The starting design was a 76-residue minibinder that sat against the loops of a bacterial flavodoxin.

Target sequence: MKINIIYWSGTGNTQMMAEAIAQGAEEAGAEVAVIPVSEADPSKIDADVVILGCPAMGAENLEESEFGPFYDSVKDKLAGKKLALFGSYDWGDGEWMRTWQADAEEAGAVMLAEGLIVNNTPDDEGLEKCRSLGAKAAT

Starting binder sequence: QRRKSLFKGVTDKQFEDLMKYIKKKYKKTVERGDVENLEIFEFLYNSALEYEKTGSEKIRKEFLEAMDENQELFRP

In silico complex, binder last:
């Protein structure tokens, strides 16, 4: 099973989540690639499972300079794709993730779980949730 | 300066949440003695208090502009 994790991260919080998800998926026996969105092209969604990560930016939007354009370029290919979403946030209560998940569902993605959110820097509990998501994606 | 306007289009609910967040950040800044960032957090804190008293859209606009001018402090 091949899993591609594609993410944007500003201060490193979402990157920590991506790496913990990768660890959980690898421990469950998946072949995993962890790809910063700046190094991704649309072909990177060609995997058995795709896991996308982006923190809540500004007014609770996806990051607009790199992640947004990538997501727009692949959104019409999400129909039937096994997908999970993750990210960190500083304020609010996760509205960006609810909006994002609804949009992915409308595009036809098969959501593996509720979008995973962590407030600020992931603590041990947050990282364990990330590893569990990765293990789930690998099964 | 080619800064993106990150805080454009916040709803009333989001602005209330943002003011609560700023009040918490300011109190921590004072508590820790972080003199480097004190001026901007004090400005935002006082602006939040005045907005709660007046409902001034000018104050709300200035608050959000100050956050955008200091985006590096508010990145997740």
């Amino acid at each position: 099973m091949k899993i591609n994790i594609i993410y944007w991260s500003g201060t490193g919080n979402t990157q920590m989540m991506a790496e913990a998800i990768a660890q959980g998926a690898e421990e469950a026996g998946a072949e995993v690639a962890v790809i910063p969105v700046s190094e991704a092209d649309p072909s990177k969604i060609d995997a058995d499972v795709v896991i996308l990560g982006c923190p809540a930016m500004g007014a609770e939007n996806l990051e607009e300079s790199e992640f947004g354009p990538f997501y727009d370029s692949v959104k019409d290919k999400l129909a039937g794709k096994k997908l999970a979403l993750f990210g960190s946030y500083d304020w609010g209560d996760g509205e960006w993730m609810r909006t994002w998940q609804a949009d992915a569902e409308e595009a036809g993605a098969v959501m593996l779980a509720e979008g995973l959110i962590v407030n600020n820097t992931p603590d041990d509990e947050g990282l364990e949730k990330c590893r569990s998501l990765g293990a789930k994606a690998a099964t | 300066q080619r800064r993106k306007s990150l805080f454009k289009g916040v709803t009333d609910k989001q602005f209330e949440d943002l003011m609560k967040y700023i009040k918490k950040k300011y109190k921590k800044t004072v508590e820790r003695g972080d003199v480097e960032n004190l001026e901007i957090f004090e400005f935002l804190y006082n602006s939040a208090l005045e907005y709660e008293k007046t409902g001034s859209e000018k104050i709300r606009k200035e608050f959000l502009e100050a956050m955008d001018e200091n985006q590096e402090l508010f990145r997740p």

The binder's first helix laid Gln14, Asp17, Leu18 and Tyr21 against the target's Trp91. In the preceding loop, Leu6, Phe7 and Val10 met the target's Gly58 and Ala59. At the binder's other end, Pro76 rested on the target's Pro55, Met57, Tyr89 and Asp90, its backbone hydrogen-bonded to Thr11. All structures and effects on binding described here came from computation, not experiment.

## Candidate 1: position 6

Tyrosine in place of Leu6 left predicted binding essentially unchanged. The backbone hydrogen bond to the target's Ala59 survived in a shifted pose, and the ring added packing on Met57 and Gly58 and a hydrogen bond to the Gly58 backbone. These brought no clear gain, and the starting design was kept.

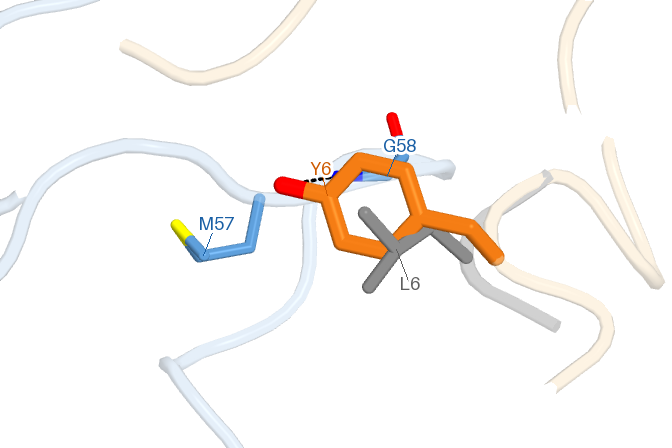
Tyrosine in place of Leu6 near the target's Met57 and Gly58, with the old side chain gray, the new one orange and target residues blue. Dashes in these pictures mark polar contacts in a single prediction; the description keeps to bonds found in a majority of the models.

## Candidate 2: position 75

With leucine in place of Arg75, predicted binding improved. Arginine had grazed the target's Trp8, Gly10, Thr11 and Asp90; leucine, in a shifted pose, grazed Thr11, Met57, Asp90 and Asn120. Such light contacts explain little, though shedding a flexible charge with no firm partner may have helped. This became the best design so far.

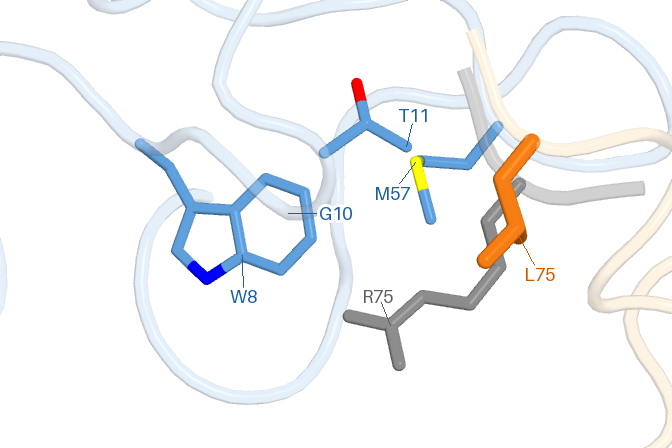
Leucine in place of Arg75, with the target's Trp8, Gly10, Thr11 and Met57.

## Candidate 3: position 74

Computed binding fell sharply with arginine in place of Phe74. Phenylalanine had only brushed the target's Asp90, whereas arginine packed from Ala56 to Gly58 and on Trp91, and formed salt bridges with Glu60 and Asp90. But the pose shifted, and the binder's Leu6 and Phe7 lost their hold on Ala59 and Gly58. The new contacts apparently did not repay that loss, and Phe74 stayed.

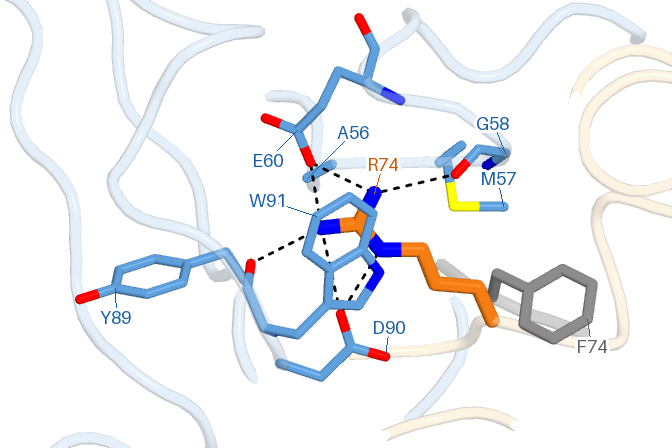
Arginine in place of Phe74, the old binder laid onto the new pose, with target residues including Glu60, Asp90 and Trp91.

## Candidate 4: positions 8 and 76

Tyrosines in place of both Lys8 and Pro76 greatly reduced predicted binding. Either residue at position 8 merely skimmed the target's Ala59. Tyr76 packed on Asp90 but gave up proline's backbone hydrogen bond to Thr11 and its packing on Pro55, Met57 and Tyr89. That loss is the likelier cause, although the mutations were not separated. Neither was kept.

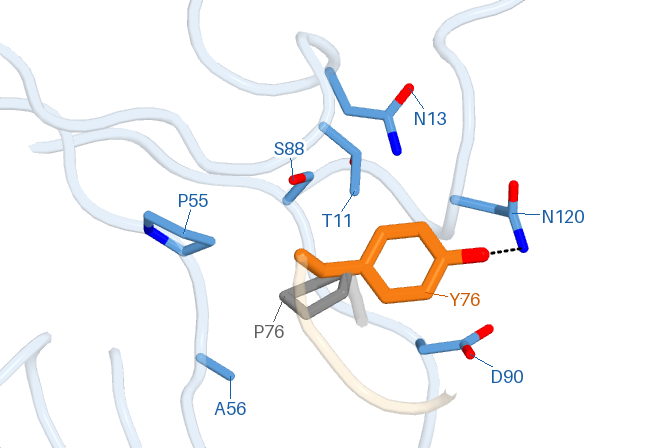
Tyrosine in place of Pro76, with target residues including Thr11, Pro55 and Asp90.

## Candidate 5: positions 4 and 21

Alanine in place of Lys4, with lysine in place of Tyr21, lowered computed binding. Alanine lost a salt bridge to the target's Glu64. Lys21 still packed on Asp90 and Trp91, and added a salt bridge to Asp90 and a hydrogen bond to Asn119. Losing either the charge at 4 or the ring at 21 could have been responsible, and both mutations were dropped.

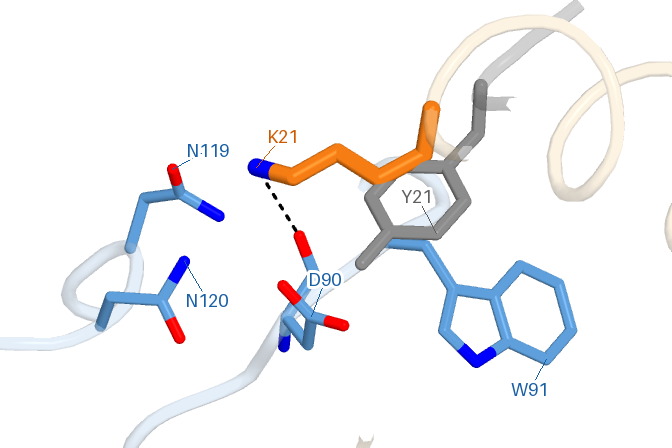
Lysine in place of Tyr21, with the target's Asp90, Trp91, Asn119 and Asn120.

## Candidate 6: position 18

Serine in place of Leu18 sent computed binding far down. Leucine had packed on the target's Trp91, and without it no reliable pose emerged. A small, polar side chain probably could not cover the indole ring, so leucine stayed.

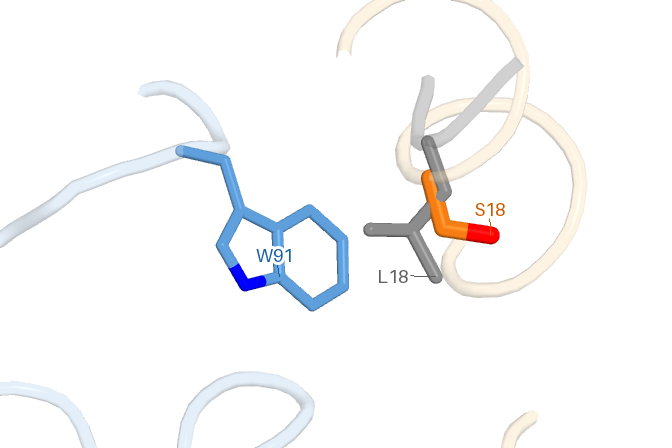
Serine in place of Leu18, with the target's Trp91.

## Candidate 7: positions 14 and 17

Glycine in place of Gln14 and methionine in place of Asp17 together improved predicted binding. Glycine gave up hydrogen bonds to the target's Ala59 and Glu60, and most contact with Trp91. Methionine, however, extended aspartate's packing on Trp91 to Gly92 and Asp93, and the binder's Val10 now reached Trp91 too. Replacing a negative charge near an acidic loop with a pliable, nonpolar chain plausibly helped, but neither mutation was tested alone. Both joined Leu75 in the best design so far.

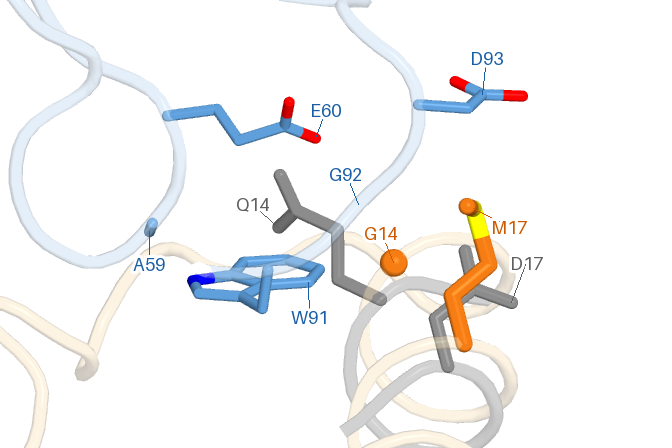
Methionine in place of Asp17 and glycine in place of Gln14, with the target's Ala59, Glu60, Trp91, Gly92 and Asp93.

## Candidate 8: positions 4 and 18

Predicted binding dropped steeply with histidine in place of Lys4 and tryptophan in place of Leu18. Lysine had by now only grazed the target's Glu64 and Ser65, while leucine packed on Trp91. No dependable pose remained. Crowding at position 18 is a possible but unproven cause, and the pair was discarded.

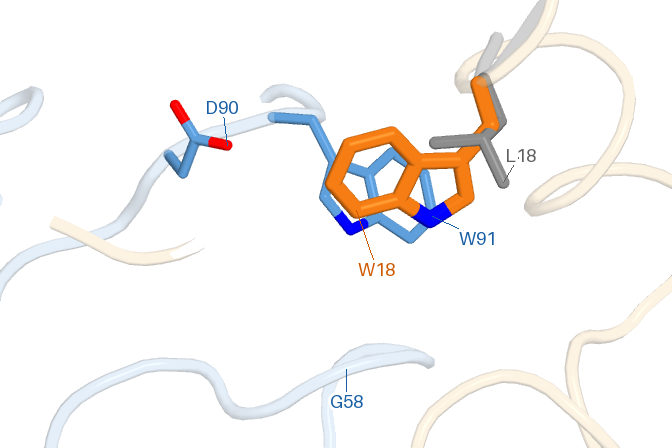
Tryptophan in place of Leu18, laid onto the earlier pose, with the target's Gly58, Asp90 and Trp91.

## Candidate 9: position 7

Valine in place of Phe7 greatly reduced predicted binding. The phenyl ring had spanned the target's Gly58 and Trp91, and the mutant could not be placed with confidence. Valine, though nonpolar, was presumably too short to bridge those loops. Phe7 was retained.

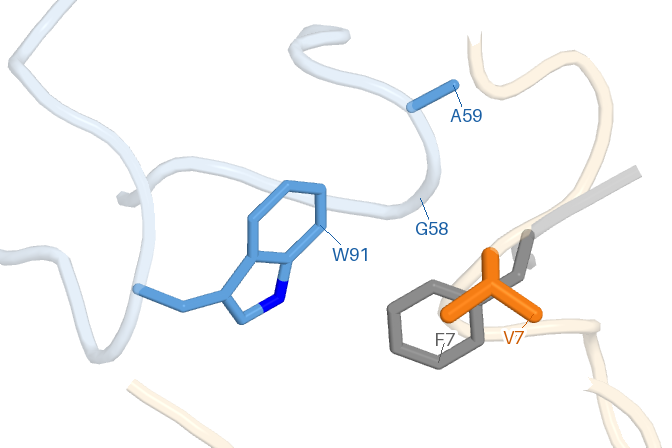
Valine in place of Phe7, with the target's Gly58, Ala59 and Trp91.

## Candidate 10: position 75

Computed binding went down with valine in place of Leu75. Valine packed on the target's Trp8, Thr11 and Met57, more firmly than leucine had touched anything, but the binder's Pro76 traded Met57 for Ala56. Disturbing this neighbor may have outweighed the gain, and leucine remained.

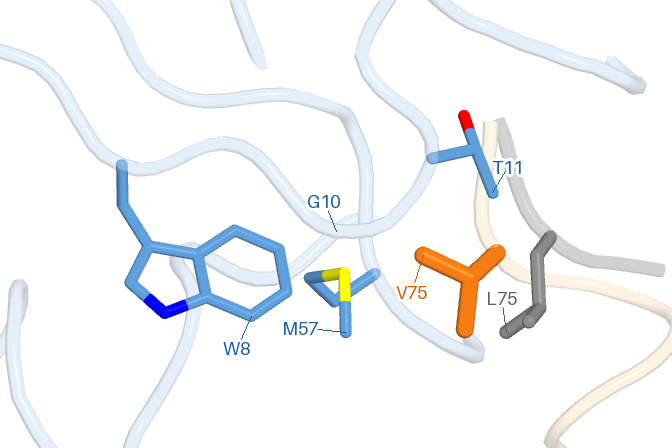
Valine in place of Leu75, with the target's Trp8, Gly10, Thr11 and Met57.

## Candidate 11: position 74

Methionine in place of Phe74 caused a large fall in computed binding. Both side chains only brushed the target's Asp90, so the contacts offer no explanation. Since arginine also fared badly, the ring may have supported the binder's own structure. It was kept.

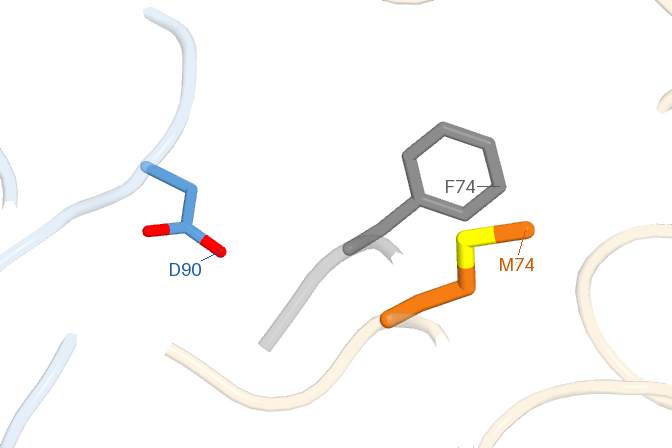
Methionine in place of Phe74, with the target's Asp90.

## Candidate 12: position 18

With lysine in place of Leu18, predicted binding was much reduced. Leucine's packing on the target's Trp91 gave way to an uncertain pose. Lysine can lie against aromatic rings, but its charge and unbranched shape evidently suited this spot poorly, and it was set aside.

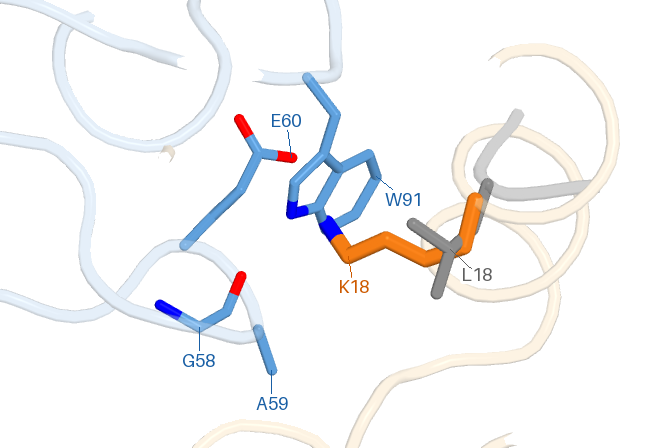
Lysine in place of Leu18, laid onto the earlier pose, with the target's Gly58, Ala59, Glu60 and Trp91.

## Candidate 13: position 76

Phenylalanine in place of Pro76 lowered computed binding substantially. It preserved proline's contacts, added packing on the target's Ala56 and Asp90, and made backbone-to-backbone hydrogen bonds with Gly10 and Thr11. Yet the binder's Phe7 came off Trp91. Given the earlier tyrosine, proline's compact, rigid ring may simply have fitted better than an aromatic one. Proline stayed.

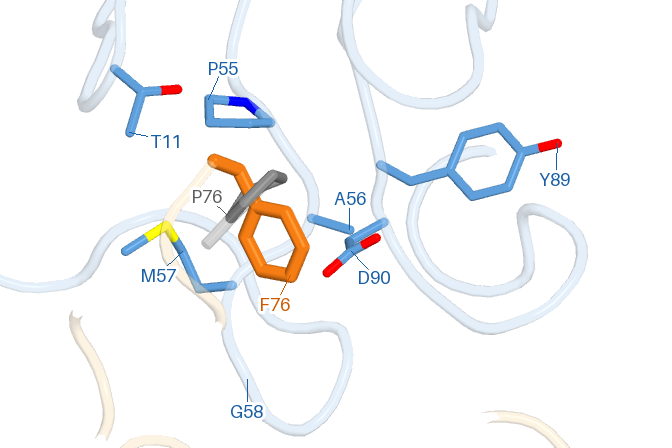
Phenylalanine in place of Pro76, with target residues including Thr11, Pro55, Met57 and Tyr89.

## Candidate 14: position 4

Leucine in place of Lys4 reduced predicted binding. It packed on the target's Glu64, where lysine had lightly touched Glu64 and Ser65. A positive charge probably suited this acidic patch even without a steady salt bridge, consistent with the candidates carrying alanine and histidine. Lysine was retained.

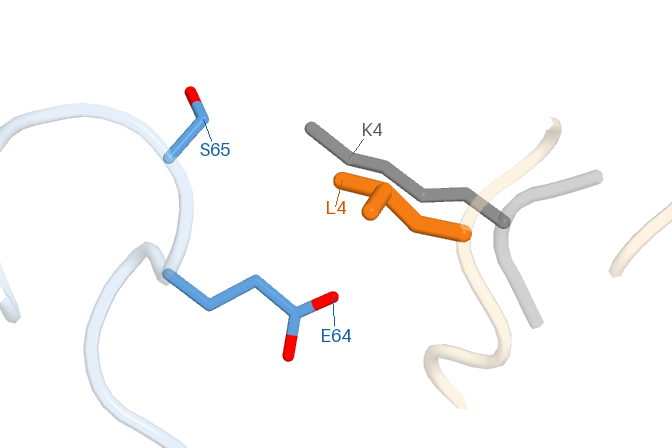
Leucine in place of Lys4, with the target's Glu64 and Ser65.

## Candidate 15: positions 21 and 75

Tryptophan in place of Tyr21, combined with tyrosine in place of Leu75, drove computed binding sharply down. Trp21 still packed on the target's Asp90 and Trp91 but lost the hydrogen bond to Asp90. Tyr75 packed on Met57, which the binder's Pro76 vacated, and Phe7 left Trp91. Either larger ring could have unsettled the fit, and neither was adopted.

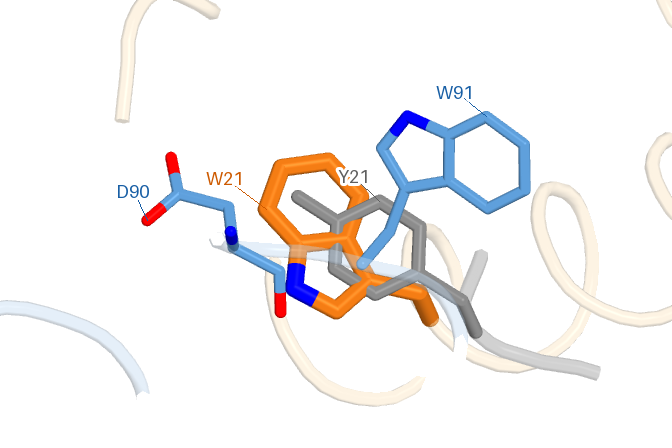
Tryptophan in place of Tyr21, with the target's Asp90 and Trp91.

## Candidate 16: positions 7 and 18

Predicted binding was greatly reduced by histidine in place of Phe7 together with isoleucine in place of Leu18. Both original residues had packed on the target's Trp91, and no trustworthy pose survived. Histidine's smaller, polar ring or isoleucine's different branching might be to blame. The pair was dropped.

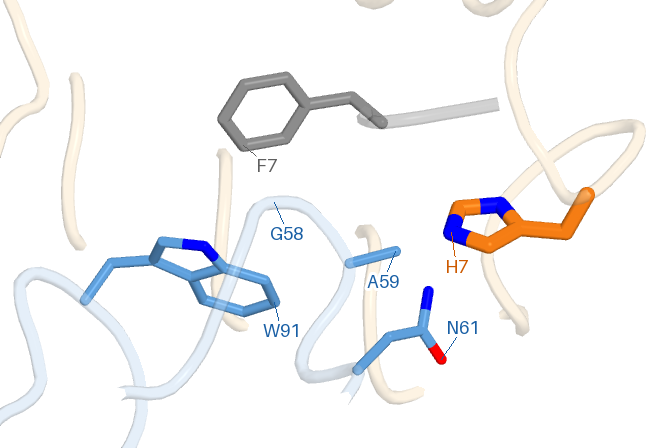
Histidine in place of Phe7, laid onto the earlier pose, with the target's Gly58, Ala59, Asn61 and Trp91.

## Candidate 17: position 18

Glutamate in place of Leu18 brought computed binding far down. Again the binder lost its well-defined pose. A carboxylate was presumably a poor substitute for nonpolar packing on the target's Trp91, especially among acidic loops, and leucine was kept.

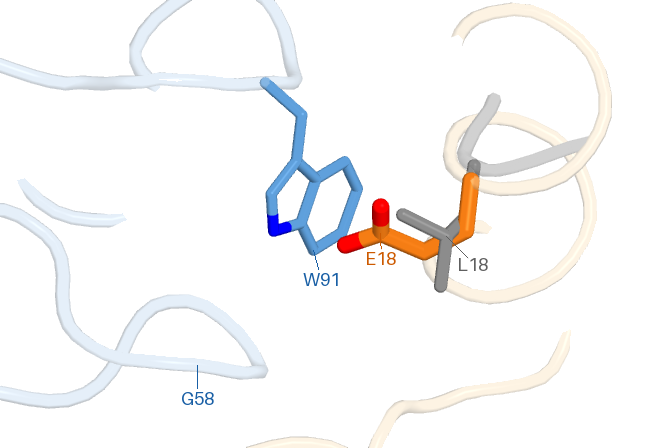
Glutamate in place of Leu18, laid onto the earlier pose, with the target's Gly58 and Trp91.

## The resulting design

The best design overall was candidate 7, carrying Gly14, Met17 and Leu75. Its predicted binding was far better than the starting design's, and its interface was modelled with confidence.

Final binder sequence: QRRKSLFKGVTDKGFEMLMKYIKKKYKKTVERGDVENLEIFEFLYNSALEYEKTGSEKIRKEFLEAMDENQELFLP

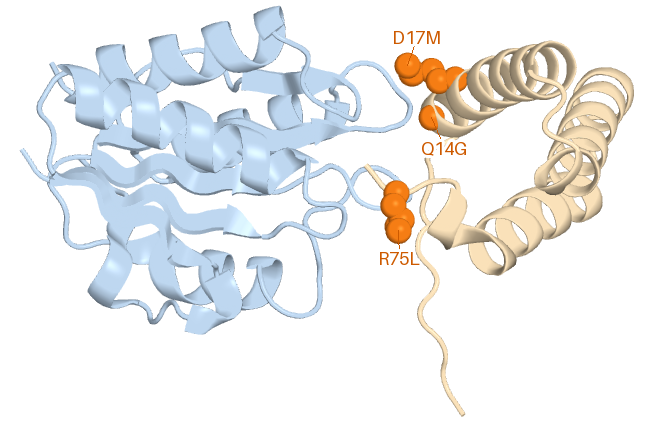
The whole final complex, with the target pale blue, the binder pale orange and side chains that differ from the start as orange spheres.

The predictions favored a largely nonpolar cradle for the target's Trp91, built from the binder's Phe7, Val10, Met17, Leu18 and Tyr21. Position 7 called for a large nonpolar ring and position 18 for leucine, with small or charged replacements especially costly. Met17 was favored in company with Gly14, and Tyr21 combined packing with a hydrogen bond to the target's Asp90.

Around this center, the models kept a backbone hydrogen bond from binder position 6 to the target's Ala59 and preferred a positive charge at position 4, near Glu64. At the binder's tail they favored Phe74, Leu75 and a compact Pro76 against the target's Thr11, Pro55, Met57 and Tyr89. They argued against aromatic rings at 76, and against extra contacts gained at the expense of those made by Phe7 or Pro76.